Side-chain preferences of a minibinder against an ECF-like sigma factor protein

The surface covered by the binder lay mainly along a helix near the C-terminus of the target, an RNA polymerase sigma-70 ECF-like HTH domain-containing protein. Along this helix, arginine and lysine side chains were interspersed with aromatic and aliphatic ones. The binder was a helical miniprotein of 83 residues. Every structure and every effect on binding described here was predicted by computation, and none was measured.

Target sequence: MAHSGTPAVTALLHAWAAGDVEARDRLFSQVYADLRRRAARYLRRERPDHSLQPADLVHEAYLRLTGQQRVAWQNRSQFFGIASQMMRRILVDRARAHQAAKRSGQWLTVTLDEGIVHSPPRTCEVLALDRALTELTALDPRQGRVVELRYFGGLSLEETASLLDISPTTVKREWRIAKAWLYRRLSMRPQGRE

Starting binder sequence: SLLDFLFFDDEDDEGMKRFMRAFEYAMHANRKRQFKEAKRKIREVGRETGDFELADALLKMVDSQYRYMKREYGKLGLFRDDD

This is the structural model for those sequences.
């Protein structure tokens, strides 16, 4: 007998897609801890400064998801995949803003309730990864999606397999190959690296 | 670093870790012999694990890296194509 966790999330997703605003709020209440854990895994891997917290990333992703036109939500795995894509975009956007501020000689301090951000995330590494992932995706769209879901989204092999409609064994192989490809691409010493 | 976090994944089994260590060695190689050593290790791990598809993919990338290093850095003295 299946337990209600995943069906409850899927039912709320379907209701949200049908226009039920209360279902959206219930959904986020149910998945908030899971989203925060996923954001924490990513931020730990990036070694962010102490002022950028998983809750900040989740809250900004929430705002962007609710600001879009309704998505035809189908299941839990799709939701977390799209949320992971949004978190990647947020981090890339922050890295670009930091790069622009550095070039202008201006540095931003953000006060929390909003927090105080004394130094931005590691912008050079995020931008390099974003460029490499774009290149990988152009060569192999499925490997690009696997990296996005696994690395940025923190989805398990099984969750990624379900979202992409391929076997977990295939995801595991694609993930390993993509990691090697990214390692090579990011290890190359191109001139003009900032 | 991001590269370190990308490859220090606790979810990887021992075979995968061995593959990636040999691959990483090749990515920092600047002599033909080092590329040959890395390829030998990758083939060895492939035989021991039975994961020939991964081994073949890594070997192709090592060959691509060797050609890149020879082409881009050979004339500058930053890569030695010695055996």
């Amino acid at each position: 007998m299946a337990h209600s966790g995943t069906p409850a999330v899927t039912a709320l997703l379907h209701a949200w897609a049908a226009g039920d605003v209360e279902a959206r709020d219930r959904l986020f209440s149910q998945v908030y801890a899971d989203l925060r854990r996923r954001a924490a895994r990513y931020l730990r891997r990036e070694r962010p400064d102490h002022s950028l917290q998983p809750a900040d990333l989740v809250h900004e992703a929430y705002l962007r998801l609710t600001g879009q036109q309704r998505v035809a939500w189908q299941n839990r795995s799709q939701f977390f995949g799209i949320a992971s894509q949004m978190m990647r975009r947020i981090l890339v956007d922050r890295a670009r803003a930091h790069q622009a501020a550095k070039r202008s000689g201006q540095w931003l301090t953000v006060t929390l309730d909003e927090g105080i951000v004394h130094s931005p995330p590691r912008t050079c590494e995020v931008l390099a990864l974003d460029r490499a992932l774009t290149e990988l995706t152009a060569l192999d769209p499925r490997q690009g999606r696997v990296v996005e879901l696994r690395y940025f989204g923190g989805l398990s092999l099984e969750e990624t397999a379900s979202l992409l409609d391929i076997s977990p064994t295939t995801v595991k192989r694609e993930w390993r190959i993509a990691k090697a490809w990214l390692y090579r691409r990011l290890s190359m010493r191109p001139q003009g690296r900032e | 670093s991001l590269l370190d976090f990308l490859f220090f994944d606790d979810e990887d089994d021992e075979g995968m870790k061995r593959f990636m260590r040999a691959f990483e060695y090749a990515m920092h190689a600047n002599r033909k012999r080092q590329f040959k050593e890395a390829k030998r290790k990758i083939r060895e791990v492939g035989r021991e694990t039975g994961d020939f598809e991964l081994a073949d993919a890594l070997l192709k990338m090592v060959d691509s890296q060797y050609r890149y290093m020879k082409r881009e850095y050979g004339k500058l003295g930053l890569f030695r194509d010695d055996d």

In the starting model, the binder's first, second and fourth helices met the target, together with an acidic loop between the first two. Each trial was compared with the parent sequence, meaning the best design up to that point. All mutations were made in the binder.

The first trial, S64E, was predicted to be advantageous. Ser64, in the binder's fourth helix, had made a backbone hydrogen bond with the target's Arg184, whereas Glu64 formed a salt bridge with that residue. The longer, negatively charged side chain probably complemented the arginine better than a small neutral one could. S64E was carried forward.

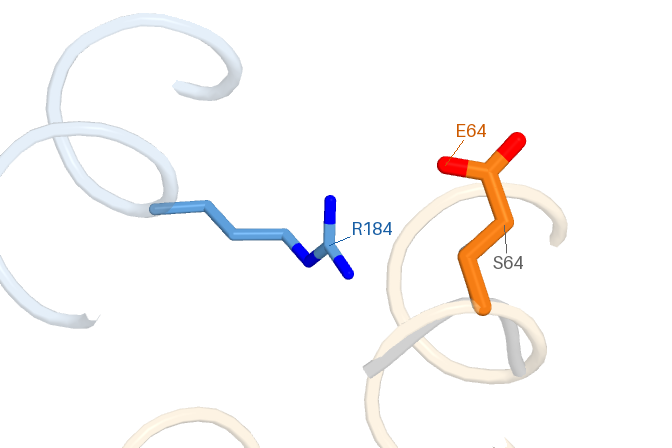
S64E beside the target's Arg184, with the old side chain in gray, the new one in orange and the target residue in blue. In every panel, a dashed line is a polar contact in that particular model; the text goes by what most predictions agree on, which may be fewer bonds.

L2I+D9V was predicted to be tolerated, with no clear gain or loss. In the first helix, Leu2 had rested against the target's Glu125 and Leu129, while Ile2 kept only Glu125 and added a backbone hydrogen bond to it. In the loop, Val9 gave up the hydrogen bond and salt bridge that Asp9 had made with the target's Trp175 and Lys179, respectively. The binder's Asp12 also lost Lys179, but its Glu11 paired with both that lysine and the target's Arg176, suggesting that the loop's acidic residues could stand in for one another. The parent sequence was unchanged.

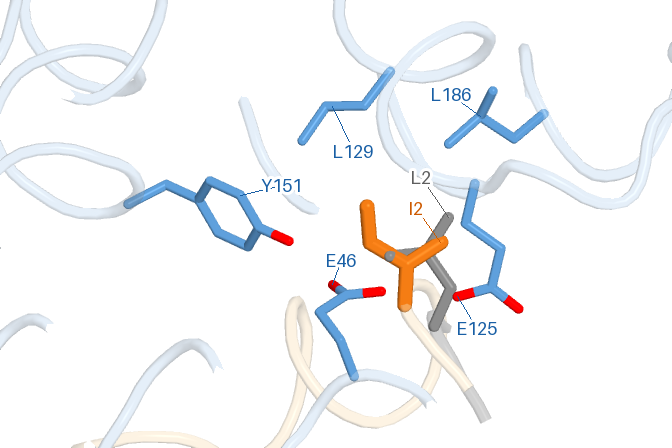
L2I with the target's Glu46, Glu125, Leu129, Tyr151 and Leu186.

For E24I, the predicted effect was strongly negative. Glu24, in the second helix, had both lain against the target's Tyr183 and hydrogen bonded to it. The variant could not be placed reliably on the target, so its contacts were unknown. An isoleucine side chain cannot form that bond, and its branching near the backbone may also have fitted poorly. The mutation was discarded.

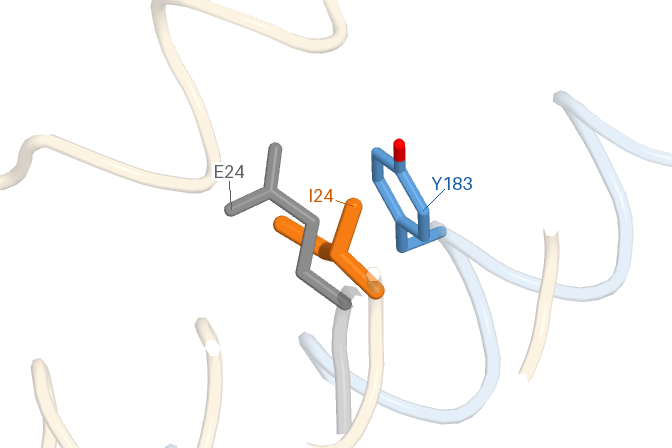
E24I next to the target's Tyr183.

M27F, a turn further along the same helix, was predicted to be damaging. Phe27 touched the target's Tyr183 and Arg184, as Met27 had, but the surrounding contacts changed. The binder's Met20 came against Tyr183, its His28 lost a hydrogen bond to that tyrosine, and its Asp12 lost the salt bridge to the target's Lys179. A rigid ring may have been harder to accommodate here than the flexible methionine, which was retained.

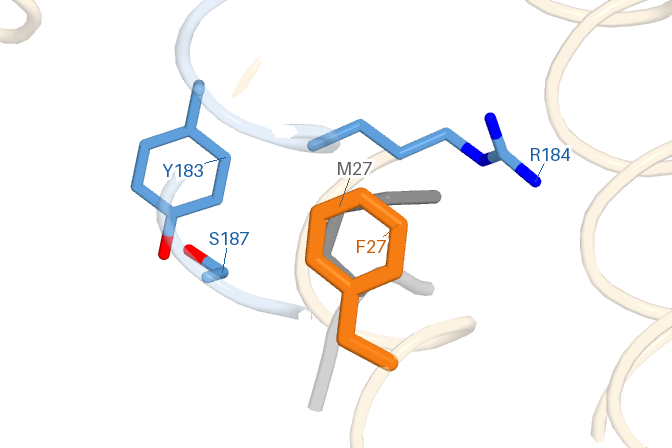
M27F among the target's Tyr183, Arg184 and Ser187.

F7Y had a large negative predicted effect and was not kept. Phe7, in the first helix, had leaned on the target's Tyr183, and with tyrosine in its place no dependable complex emerged. Since the two side chains differ only by a hydroxyl, one plausible cause was a lack of room, or of a hydrogen-bonding partner, at the tip of the ring.

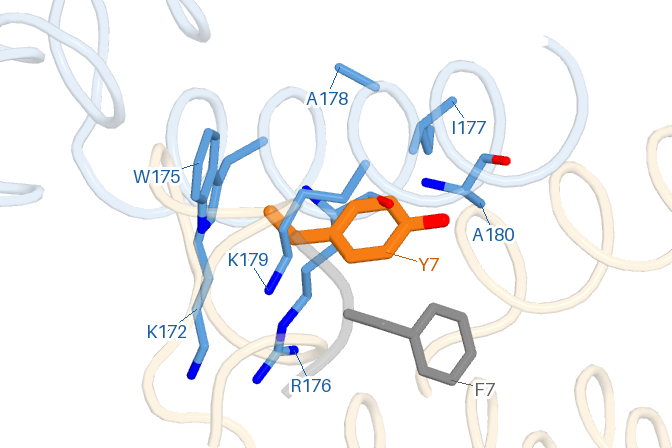
F7Y laid onto the pose of the parent sequence, near the target's Trp175, Arg176, Lys179 and Ala180.

E64A was predicted to be damaging. Ala64 gave up the salt bridge with the target's Arg184 and, as the binder shifted, met the target's Leu139 and Trp181. The binder's Met27 and His28 made new contacts with Arg184. In its loop, Asp12 exchanged the target's Lys179 for Arg176, while Asp9 and Asp13 lost their salt bridges. Glutamate had now outperformed both serine and alanine, consistent with a benefit from its charge or reach, and it stayed in the parent sequence.

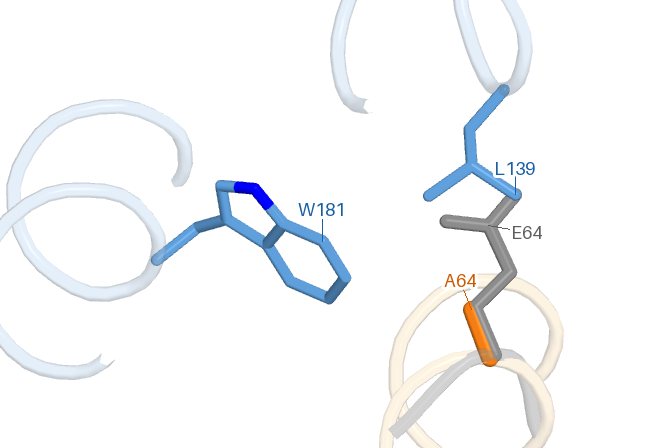
E64A with the target's Leu139 and Trp181, the earlier binder laid onto the new pose.

The predicted effect of D9A+F23V was severely negative, and neither mutation was kept. Asp9 had engaged the target's Trp175 and Lys179, and Phe23, in the second helix, had covered the target's Ala180, Tyr183 and Arg184. No trustworthy arrangement was found for the variant. Valine would be unlikely to fill the space of the ring, and an earlier variant had tolerated the loss of Asp9. However, neither mutation was tested alone, so the damage could not be assigned to one of them.

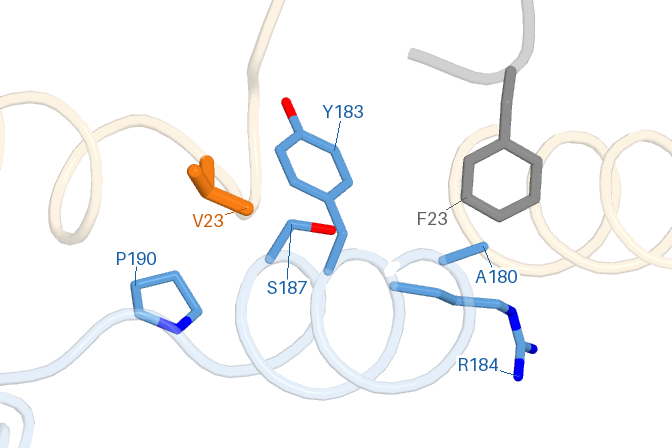
F23V superimposed on the pose of the parent sequence, with the target's Ala180, Tyr183 and Arg184 nearby.

Q65Y, in the fourth helix, was predicted to be damaging. Gln65 had hydrogen bonded to the target's Arg184. Tyr65 instead spread over the target's Arg184, Ser187 and Met188 and bonded to the backbone of Ser187. The binder's Leu6 and Met61 also gained packing, but its Asp9 lost the salt bridge to the target's Lys179, and its His28 the hydrogen bond to the target's Tyr183. The broader contact apparently did not repay the lost polar interactions, and Gln65 remained.

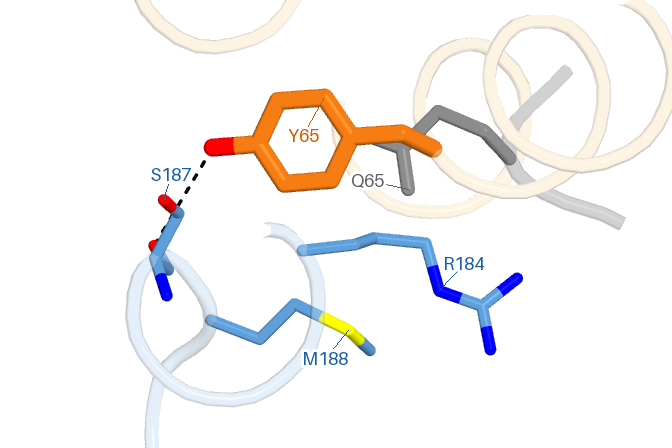
Q65Y alongside the target's Arg184, Ser187 and Met188.

For M16Y, the predicted effect was positive. Tyr16, in the second helix, preserved the contact that methionine had made with the target's Arg176 and added a hydrogen bond to the target's Lys179. The binder's Glu11 formed salt bridges with both residues, while its Asp12 released the lysine. Tyrosine probably suited this basic patch because its ring could lie against one side chain while its hydroxyl reached the other. M16Y joined S64E in the parent sequence.

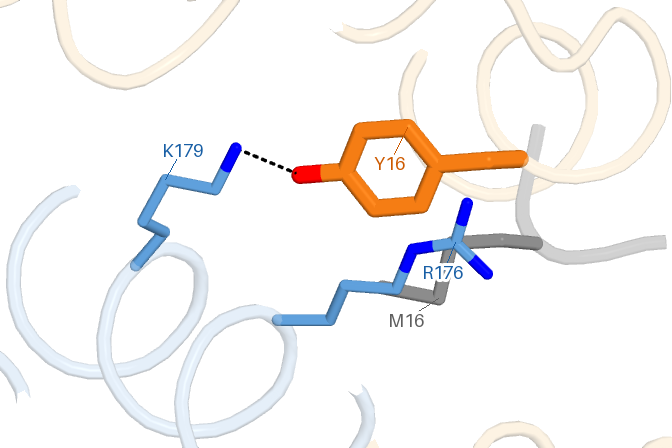
M16Y with the target's Arg176 and Lys179.

F5L was predicted to be highly damaging and was set aside. From the first helix, Phe5 had contacted the target's Arg45 and Tyr151, whereas the leucine variant had no well-defined position on the target. Leucine is also hydrophobic, so the result pointed to a need for the size or flat face of the aromatic ring.

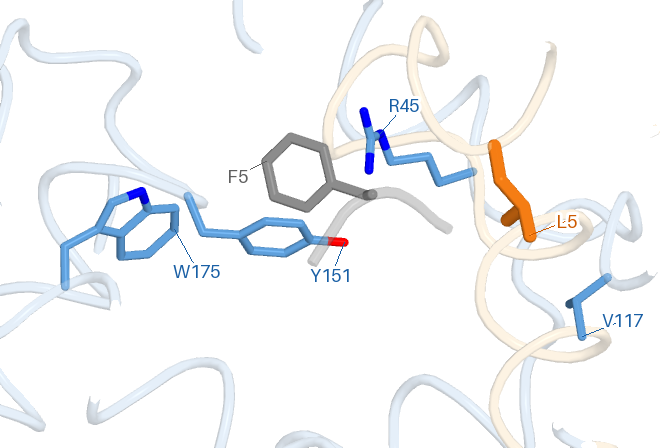
F5L laid onto the pose of the parent sequence, with the target's Arg45, Val117, Tyr151 and Trp175.

With L58Y, the predicted effect was strongly negative. Leu58, in the fourth helix, had only grazed the target's Ala180, and the variant gave no reliable complex, so interface contacts did not explain the result. The larger, more polar tyrosine may have disturbed packing among the binder's own helices. Leu58 was retained.

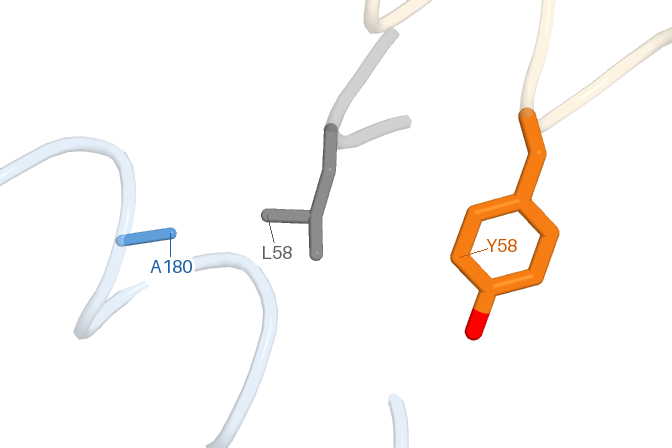
L58Y overlaid on the pose of the parent sequence, near the target's Ala180.

D10I+A57K was predicted to be severely damaging and was not carried forward. Asp10, in the loop, had lacked a stable partner on the target, while Ala57, in the fourth helix, had sat against the target's Ile177. The variant's placement was too uncertain to interpret. Lysine may have crowded a close nonpolar contact, and both mutations made the binder less negative opposite a basic surface, but their effects could not be separated.

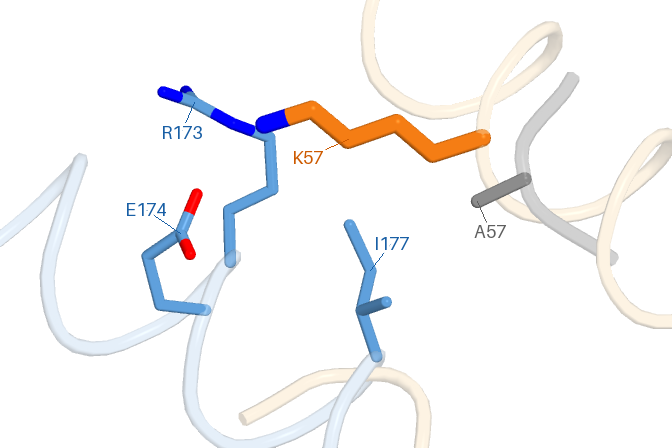
A57K laid onto the pose of the parent sequence, with the target's Arg173, Glu174 and Ile177.

E24L had a strongly negative predicted effect. It removed the glutamate that had touched and hydrogen bonded to the target's Tyr183, and again no convincing complex was obtained. Leucine is well suited to helices, so the branching of isoleucine could not account for both results at this position. Loss of the carboxylate was the simpler inference, and Glu24 stayed.

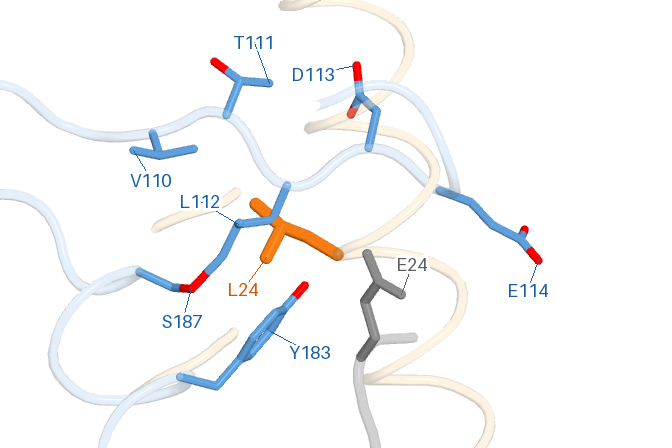
E24L superimposed on the pose of the parent sequence, with target residues including Leu112, Tyr183 and Ser187.

L3V was predicted to be tolerated. Leu3, in the first helix, had reached the target's Tyr183 and Leu186, and the shorter valine reached only the tyrosine. The contact with Leu186 therefore seemed to contribute little from this position. With no gain, the parent sequence stood.

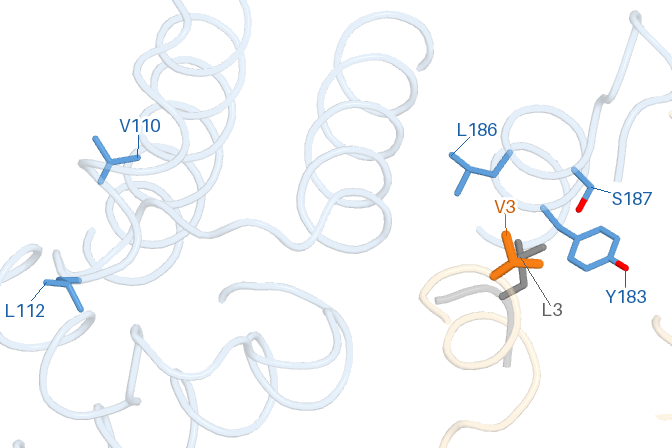
L3V with the target's Val110, Leu112, Tyr183, Leu186 and Ser187.

The predicted effect of D4F was essentially neutral. Neither aspartate nor phenylalanine made a lasting contact with the target from this first-helix position, although the binder's Leu2 lost its contact with the target's Tyr151. A ring with no surface to rest on presumably had little to offer, and the mutation was not adopted.

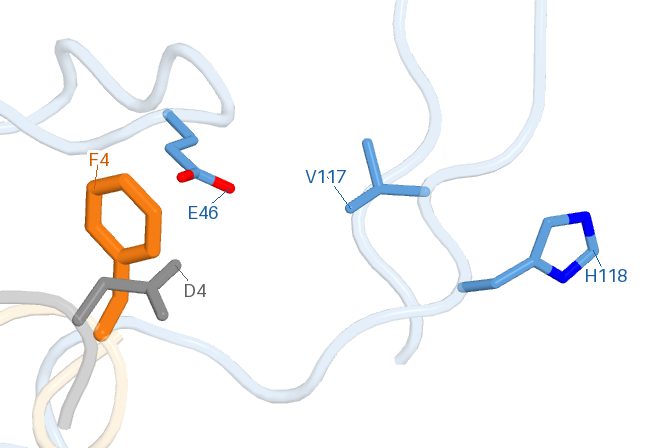
D4F with the target's Glu46, Val117 and His118.

R31S+M61L was predicted to be advantageous, and both mutations were kept. Loop position 31 had no persistent target contact as either arginine or serine. In the fourth helix, Met61 had touched the target's Ile177, Ala180 and Trp181, and Leu61 retained the latter two. The binder also shifted: its Leu2 moved from the target's Leu129 and Tyr151 to Tyr183 and Ser187, its Leu3 left Tyr183, and its Phe5 gained the target's Lys179. Leucine may have fitted more compactly, or removing an arginine may have eased repulsion from the basic surface, but the trial isolated neither effect.

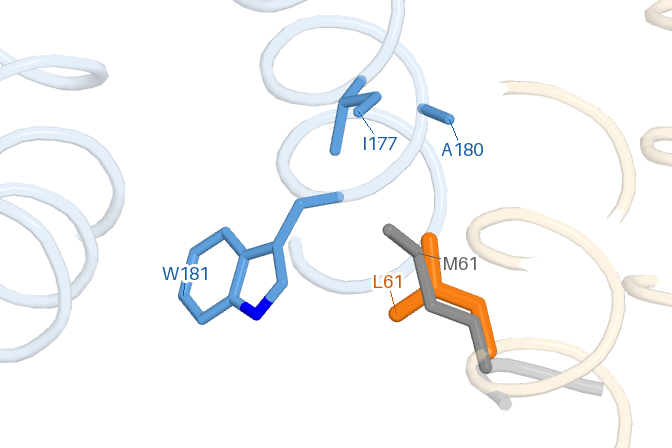
M61L beside the target's Ile177, Ala180 and Trp181.

The best design of the series thus carried M16Y+R31S+M61L+S64E. Its predicted binding was far better than that of the starting sequence, and its interface was modelled with confidence.

Final binder sequence: SLLDFLFFDDEDDEGYKRFMRAFEYAMHANSKRQFKEAKRKIREVGRETGDFELADALLKLVDEQYRYMKREYGKLGLFRDDD

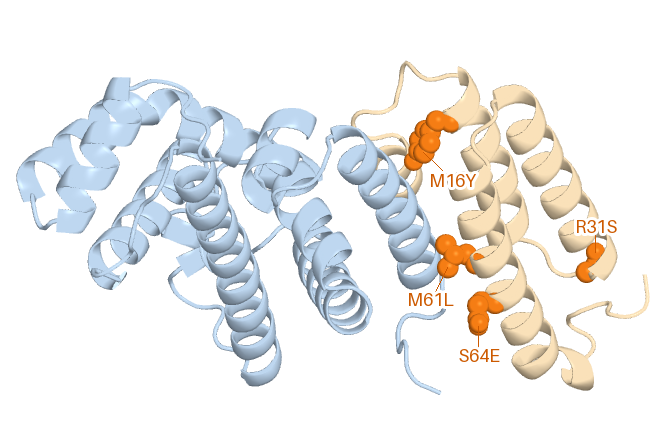
The whole final complex, with the target in pale blue, the binder in pale orange and the side chains that differ from the start as orange spheres.

Overall, the predictions favored close nonpolar packing along the target helix from Ile177 to Met188. In the final model, the binder's Ala57 met the target's Ile177, its Leu61 met Ala180 and Trp181, and its Tyr68 met Met188, while its Phe23, Glu24, Met27 and His28 gathered around the target's Tyr183. Single mutations supported flexible methionine at binder position 27, glutamate at 24, leucine at 58 and phenylalanine at 5 and 7, although Phe7 had no steady target contact in the final pose. The evidence for Phe23, Ser31, Ala57 and Leu61 came only from paired mutations.

Around this center, the predictions favored acidic and hydrogen-bonding partners for the target's basic residues. The target's Arg176 and Lys179 were served by the binder's Tyr16 and an acidic loop whose individual pairings varied. Near the target's Arg184, the preferred binder residues were Gln65 and Glu64, though the salt bridge of the latter did not persist in the final model. Binder positions 2, 3, 4 and 9 accepted some change without benefit. The predictions argued against aliphatic replacements for Glu24, aromatic rings at positions 27, 58 and 65, and even conservative substitutions of the binder's Phe5 and Phe7.